Target, an HNH endonuclease from Chloroflexota (possibly a single domain of it): MKFKLIRPTLETPFHIDWAWFDRNHLNAESFVRGQLCYSCHQRFEKGLAVEEVDHIDPETGEVIRMDSLRESILAHCQMQPDYLAPDVPVMQAILRVFLANNNQPLTAVGLSQRLRRSDAETLLRLLTASGVQNGVVPVKL

Starting design, a 93-residue minibinder: QNPYQIMGLPFKSEEDLRDFYEFQQEVAEEYFSKGLSDEQVIEIAYQQLSYQDGISEEDIEKIVEIFKKYIEVGGGLNAFESFEEFVSYMQSQ

The predicted pose of the binder on its target:
């Protein structure tokens, strides 16, 4: 077994590790609910069920099974003009970027391009400064 | 028996065990110097181990338990003056 400390760089892709929530006794569903836009949040508050649904990727036509919370973000919340607005706290905005792209890996460069409010080196420092935040970790190499 | 066995985890060679000893020092020095808590540093070690090929989840849990002992001895600093001291202590556990 070789043990090497991996230090993230601008080329290191990140994603949300959902198992992190379980290891830290956190409820991932509640966390995702916190990233709903206002209208979708109201729908789930009024009884829209959290259940498995089909999501059709509008660019590829691929059908993906996912829960209705994440599907609401992909299909609706990310389209809202204020979803990634500059007044959203930056770590929350990073989380929203991953939810909006179905958790596809992104480097700090890719995050910077989508957020358009911080340079990539600043985002990399934020992602690595205080340990794991919101389950955002480097992708397994 | 295996002279490289620590707390039920049979390391394959002295080189592997030295690599693990150095890994623990690097993780502790990097992240405790940044003011992270024991729990935060332990989670970082878990993530670093999950990136490694050829380590089962069961073995990761054992390795993390060894690292918790390392942290307990060191109090957030380098726990041992030498590799030999580390091995001797852990084998007595």
């Amino acid at each position: 077994m070789k043990f090497k400390l991996i230090r993230p760089t601008l080329e290191t892709p990140f994603h949300i590790d959902w198992a992190w929530f379980d290891r830290n006794h956190l409820n991932a569903e509640s966390f995702v609910r916190g990233q709903l836009c206002y209208s979708c949040h109201q729908r789930f508050e009024k009884g829209l069920a959290v259940e498995e649904v089909d999501h059709i990727d509008p660019e590829t036509g691929e059908v993906i099974r996912m829960d209705s919370l994440r599907e609401s973000i992909l299909a609706h919340c990310q389209m809202q003009p204020d979803y990634l607005a500059p007044d959203v706290p930056v770590m929350q905005a990073i989380l929203r970027v991953f939810l909006a792209n179905n958790n596809q890996p992104l480097t700090a460069v890719g995050l910077s391009q989508r957020l358009r409010r911080s340079d990539a080196e600043t985002l990399l420092r934020l992602l690595t400064a205080s340990g794991v935040q919101n389950g955002v970790v480097p992708v397994k190499l | 028996q295996n002279p490289y066995q620590i707390m039920g985890l049979p390391f394959k060679s002295e080189e592997d065990l030295r690599d693990f000893y150095e890994f623990q020092q690097e993780v502790a020095e990097e992240y405790f110097s940044k003011g992270l808590s024991d729990e935060q540093v332990i989670e970082i070690a878990y993530q670093q181990l999950s990136y490694q090929d050829g380590i089962s989840e069961e073995d990761i849990e054992k390795i993390v338990e060894i690292f918790k002992k390392y942290i307990e001895v060191g109090g957030g600093l380098n726990a041992f003056e030498s590799f030999e001291e580390f091995v001797s202590y852990m084998q007595s556990q």

The site comprised the target's N-terminal stretch from M1 to R7, a patch around D17, W20, R23 and N24, and a C-terminal segment from T128 to K140. The binder faced it mainly with its first two helices and the adjoining loops. All structures were models, and calculation rather than experiment decided whether an edit strengthened, weakened or maintained binding. Each mutant was built on the parent sequence, the best design up to that point, and compared with it.

## Mutant 1: D16L

Binder D16, in helix 1, hydrogen-bonded to the backbone of target M1. Replacing it with leucine was predicted to be damaging, and the parent sequence was kept. No reliable pose emerged. Leucine's side chain cannot form hydrogen bonds, which may have left the target's N-terminus less well held.

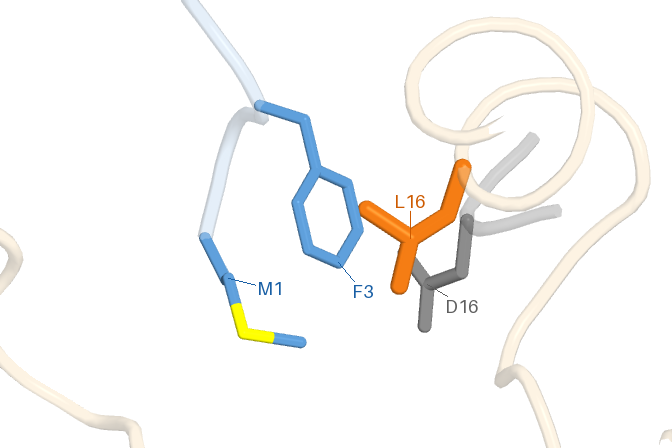
D16L near target M1 and F3, with the old side chain gray, the new one orange and target residues blue. Dashes in these pictures mark polar contacts in a single prediction; the text counts only contacts that most of the models share.

## Mutant 2: Y31G, E43P, Q52V

Binder Y31, in helix 1, grazed target L5. E43, in helix 2, lay against target W20 and V132 and formed a salt bridge with R23, while the loop residue Q52 hydrogen-bonded to the backbone of target K4. Together the edits were expected to reduce affinity, and the complex could not be modelled with confidence. Glycine and proline both tend to destabilize helices, and valine lacks a polar side chain, but no single edit could be blamed.

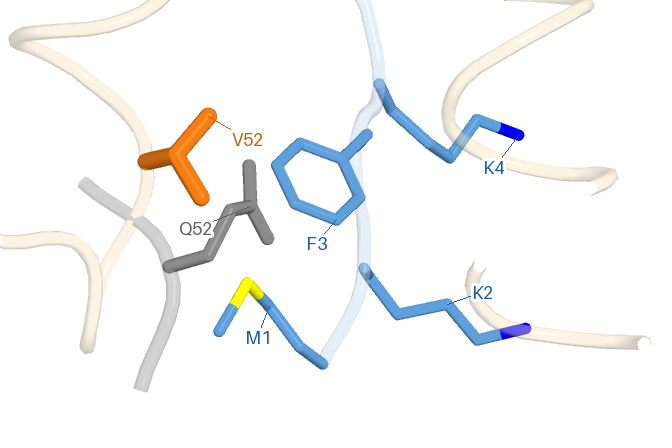
Q52V beside target M1, K2, F3 and K4.

## Mutant 3: Q25K

Binder Q25, in helix 1, had no lasting contact with the target. Predicted binding was improved with lysine, and this mutant became the parent sequence.

K25 made no lasting contact either. Elsewhere, binder P10 gained packing with target M1, and Q52 with target F3. Binder E15 lost its salt bridge to target K2, Q40 its hydrogen bond to the backbone of target S130, and I63 its contact with target F3. These shifts did not clearly explain the gain.

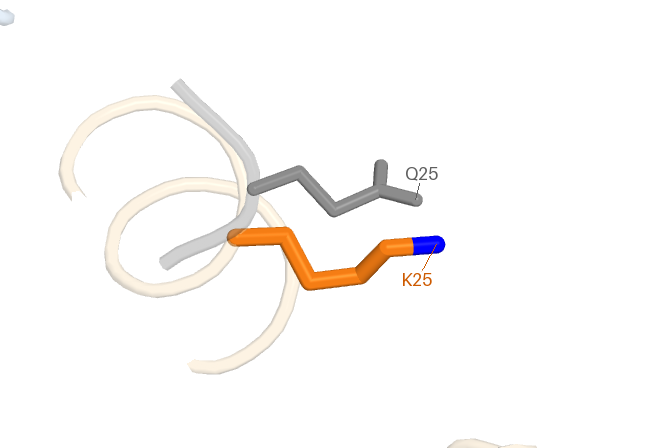
Q25K, with no target residue close enough to be drawn.

## Mutant 4: E30K

Binder E30, in helix 1, formed a salt bridge with target R7. Reversing its charge gave a large predicted loss and left no dependable pose. Lysine probably turned an attraction into a repulsion, since it put a positive charge opposite the arginine.

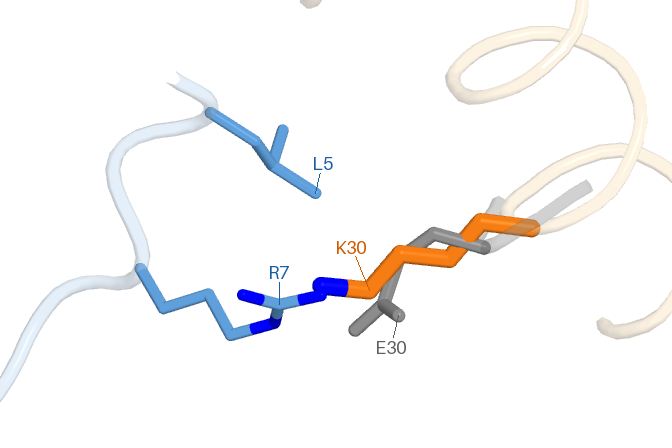
E30K, laid onto the parent's pose, near target L5 and R7.

## Mutant 5: Y51Q

Binder Y51, in helix 2, rested on target I6, P138 and K140 and hydrogen-bonded to the backbone of P138. Glutamine was predicted to be tolerated, with no clear advantage, so the parent sequence stayed. Q51 only brushed target I6 and P138. Giving up so much contact at no apparent cost suggested that the tyrosine contributed little on balance.

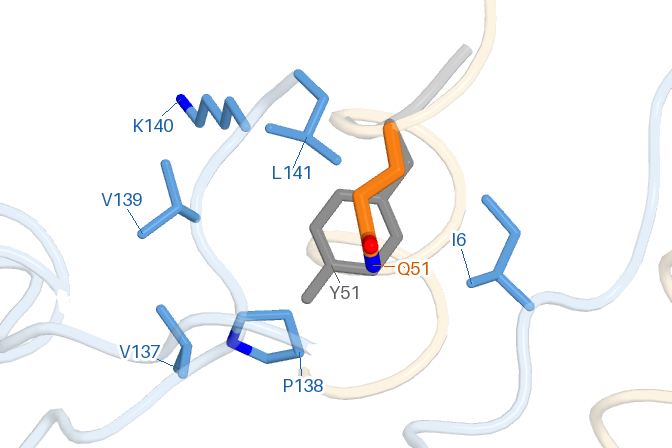
Y51Q beside target I6 and V137 through L141.

## Mutant 6: Q52D

Binder Q52, in the loop after helix 2, touched target F3 and hydrogen-bonded to the backbone of K4. Aspartate was disfavored by the calculation.

D52 lost both interactions and merely skimmed target K2. Binder I63 regained target F3, but P10 and D16 lost their contacts with target M1, and Y51 its hydrogen bond to target P138. Aspartate is shorter than glutamine and cannot donate a hydrogen bond when charged, so it was probably a poor partner for this stretch of backbone.

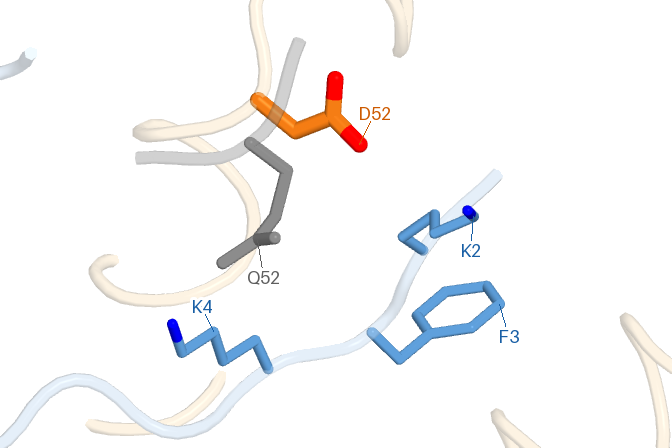
Q52D beside target K2, F3 and K4.

## Mutant 7: Q47R

Binder Q47, in helix 2, hydrogen-bonded to target D17 and lay against V137. Arginine was expected to reduce affinity, and its pose was uncertain. Although it might have paired with target D17, its long, charged side chain may have fitted poorly among the target's valines and near R23.

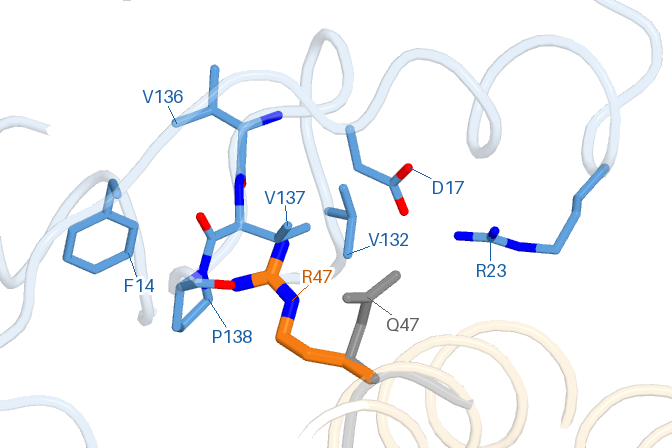
Q47R, laid onto the parent's pose, among target F14, D17, R23, V132, V136, V137 and P138.

## Mutant 8: Y46D

Binder Y46, in helix 2, leaned on target R23. Predicted binding was sharply reduced with aspartate, and no trustworthy pose was found. An aromatic ring offers a broad surface for an arginine to lie against. A short acid, despite its complementary charge, apparently could not replace that surface, and it also suits a helix less well.

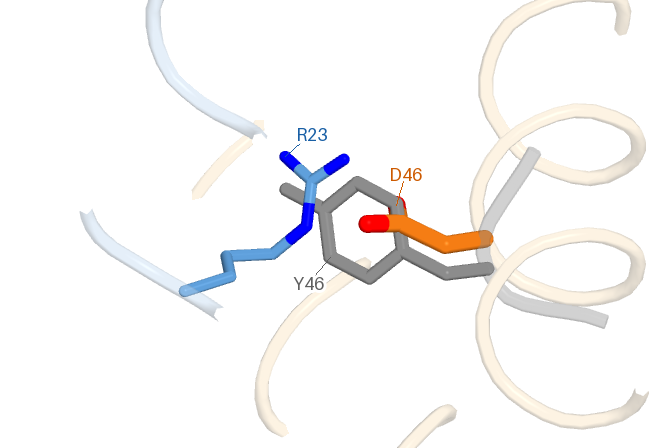
Y46D, laid onto the parent's pose, next to target R23.

## Mutant 9: E15P, K34A, E43Q

In helix 1, binder E15 no longer had a stable target contact, and K34 grazed target T128. E43 touched target W20 and V132 and paired with R23. The combination was predicted to be severely damaging, and the binder could not be placed reliably. Proline may have distorted helix 1, and glutamine removed the charge needed for the salt bridge, but these effects could not be separated from each other or from K34A.

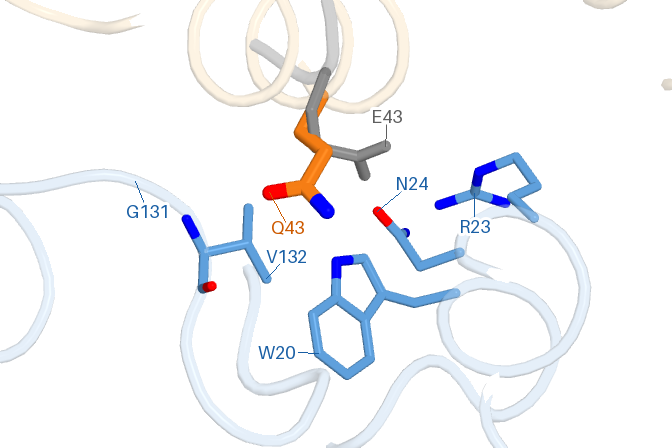
E43Q, laid onto the parent's pose, among target W20, R23, N24, G131 and V132.

## Mutant 10: L49P

Binder L49, in helix 2, was one of several hydrophobic residues around target F3. Proline was strongly disfavored by the calculation and yielded no convincing pose. It probably both removed nonpolar packing and disrupted a helix that carried much of the interface.

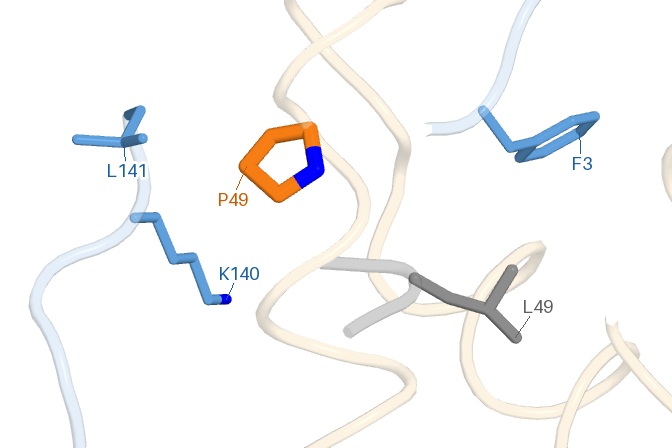
L49P, laid onto the parent's pose, near target F3, K140 and L141.

## Mutant 11: Q52E

This edit kept the length of binder Q52, which contacted target F3 and the backbone of K4, but swapped its amide for a carboxylate. The result was a large predicted loss, with no well-defined pose. Since both acids fared poorly, short reach alone could not explain the aspartate result. The position more likely needed a neutral side chain able to donate a hydrogen bond.

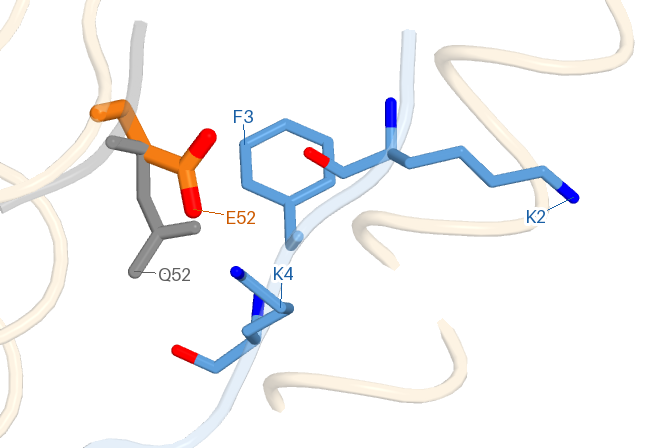
Q52E, laid onto the parent's pose, beside target K2, F3 and K4.

## Mutant 12: E43K

Here binder E43, which bridged to target R23 and touched W20 and V132, was changed on its own. Lysine was expected to reduce affinity greatly, and the model did not settle on a pose. Repulsion from target R23 was the likely cause. The earlier mutants containing E43P and E43Q had also removed this negative charge, consistent with an important salt bridge.

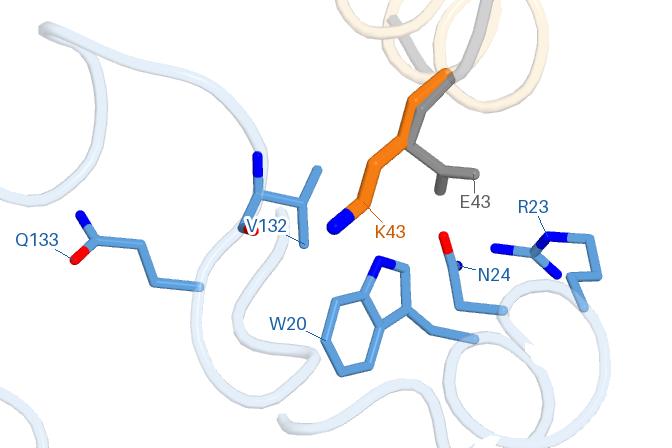
E43K, laid onto the parent's pose, among target W20, R23, N24, V132 and Q133.

## Mutant 13: F23A

Binder F23, in helix 1, spanned target F3, K4 and L5. Trimming it to alanine was predicted to be highly damaging, and no credible pose remained. A methyl group covers far less than a phenyl ring, so the edit probably left a gap against the target's N-terminal stretch.

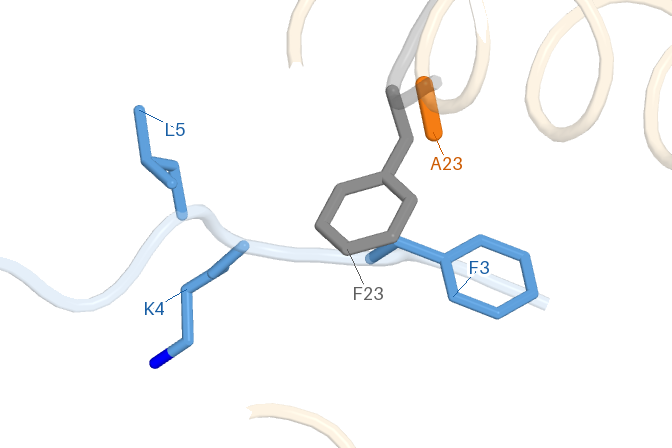
F23A, laid onto the parent's pose, facing target F3, K4 and L5.

## Mutant 14: E15W, Y51L, G54A

Binder E15 had no persistent target contact. Y51 lay on target I6, P138 and K140 and hydrogen-bonded to the P138 backbone, and the loop residue G54 brushed target M1. Together the edits were expected to enhance affinity, and all three entered the parent sequence.

L51 gave up the hydrogen bond but packed against target I6, P138, V139 and K140. Neither W15 nor A54 held a consistent contact. Binder D53 gained a salt bridge to target K140, I55 met target F3, and Q40 recovered its bond to the backbone of target S130. Binder P10 lost target M1, and Q52 lost target F3. Leucine plausibly suited the largely nonpolar patch, although this mutant alone could not assign the credit.

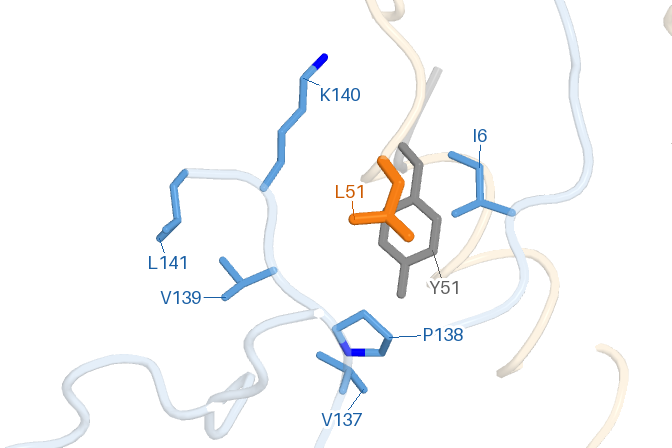
Y51L beside target I6 and V137 through L141.

## Mutant 15: I63A

Binder I63, in helix 3, was again in contact with target F3 in this parent sequence. Alanine was predicted to be advantageous and was carried forward.

A63 had no lasting target contact. However, binder D19 now packed against target F3 and hydrogen-bonded to its backbone, and Q52 touched F3 once more, while Q40 lost its bond to target S130. Removing bulk may have let F3 settle more closely among its other partners.

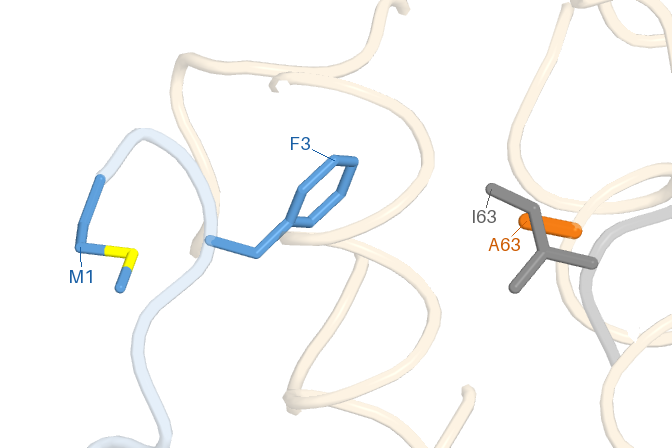
I63A near target M1 and F3.

## Mutant 16: I55V

Binder I55, in the loop before helix 3, packed against target F3. With valine, one carbon smaller, predicted binding was reduced.

V55 still reached target F3, and binder Y31 gained contact with target L5. However, binder D19 lost its hydrogen bond to target F3, and the backbone of Q52 lost one to target K140. Isoleucine's extra carbon may have helped keep the loop and F3 in position.

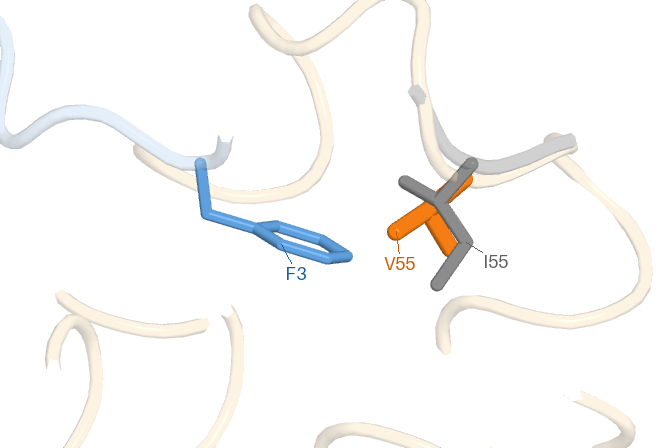
I55V next to target F3.

## Mutant 17: L51I

Binder L51 touched target I6, P138, V139 and K140. Its isomer isoleucine gave a large predicted loss.

I51 kept target I6 and K140 but lost P138 and V139. Binder E57 gained a salt bridge to target K140, whereas D19 lost its hydrogen bond to target F3, Q52 its packing with F3, and L36 its contact with target G131. Unlike leucine, glutamine or tyrosine, isoleucine branches right next to the backbone, which may have fitted badly in this part of the helix.

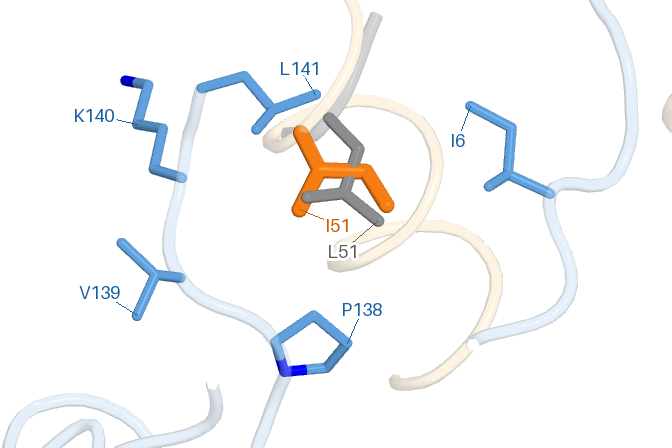
L51I beside target I6 and P138 through L141.

## Mutant 18: Q47M

In this parent sequence, binder Q47 lay against target V137 without its earlier hydrogen bond to D17. Predicted binding was essentially unchanged with methionine, and the edit was not adopted.

M47 touched target V137 and P138. Binder E43 moved away from the like charge of target D17 but lost target V132, and L51 lost target V139. These changes may have offset one another. Alongside Q47R, the result suggested that a neutral side chain of moderate size suited this position, whether polar or not.

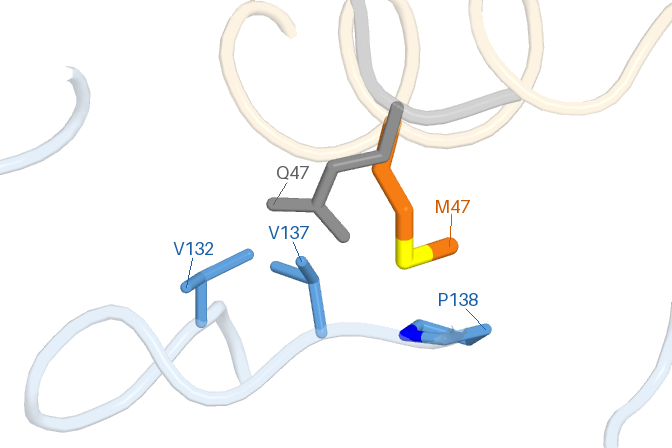
Q47M near target V132, V137 and P138.

## Mutant 19: L51Y

This edit restored the original tyrosine in place of binder L51, which lay across target I6 and P138 through K140. The reversion was strongly disfavored by the calculation, so leucine stayed.

Y51 kept those contacts, reached target L141 and formed a backbone hydrogen bond with it. Binder E26, Y31 and Q40 also gained interactions, with target R7, L5 and S130 respectively. Yet binder D19 lost packing with target F3, L36 lost target G131, and Q52 lost its backbone bond to target K140. The larger ring may have nudged the partners out of their best fit. The reversion isolated leucine's predicted advantage in this background and showed that added contacts need not help.

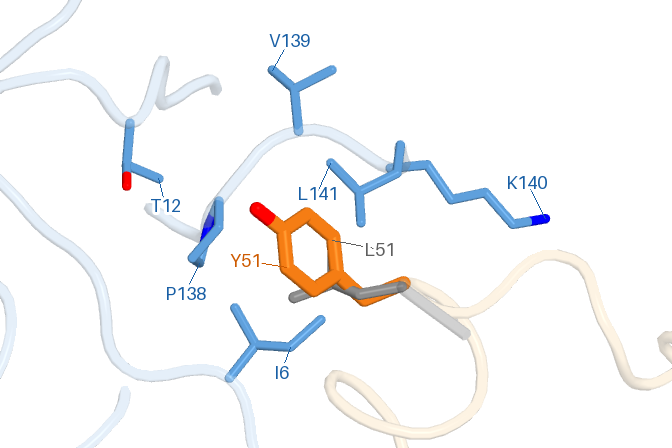
L51Y beside target I6, T12 and P138 through L141.

## The final design

The best design overall was mutant 15, which carried E15W, Q25K, Y51L, G54A and I63A: QNPYQIMGLPFKSEWDLRDFYEFQKEVAEEYFSKGLSDEQVIEIAYQQLSLQDAISEEDIEKAVEIFKKYIEVGGGLNAFESFEEFVSYMQSQ

Its interface was modelled with confidence, and its predicted binding was far better than that of the starting design.

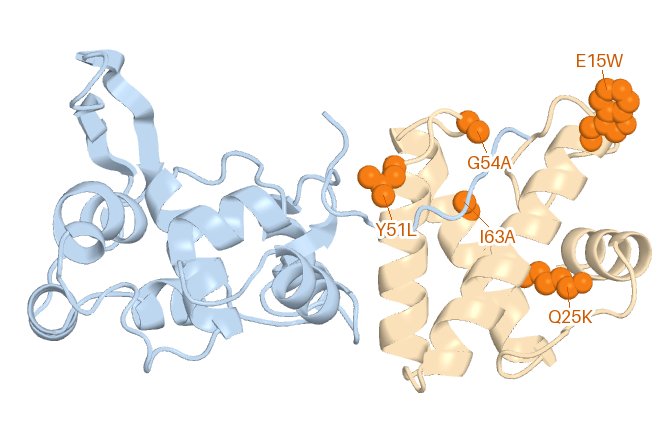
The final complex, with the target pale blue, the binder pale orange and the side chains that differ from the start as orange spheres.

## What the predictions favor

The predictions favored a close-fitting, largely hydrophobic pocket around target F3, lined by binder F11, F20, F23, L49, A54 and I55. A large ring at 23 and isoleucine at 55 were preferred to smaller side chains, whereas alanine was better at 63. Binder D19, Q48 and Q52 added hydrogen bonds to the backbone of target F3, I6 and K4 respectively, and position 52 did better with its neutral amide than with either acid.

The target's arginines were best met by glutamates, binder E30 for R7 and E43 for R23, with the ring of Y46 also against R23. Binder D53 paired with target K140, though it was never tested by an edit. Near the target's C-terminal strand, the calculations favored leucine at binder position 51 and accepted glutamine or methionine at 47.

The changes to avoid, according to the predictions, were lysine at binder positions 30 and 43, arginine at 47, acids at 46 and 52, leucine at 16, proline in the interface helices, and isoleucine or tyrosine in place of L51.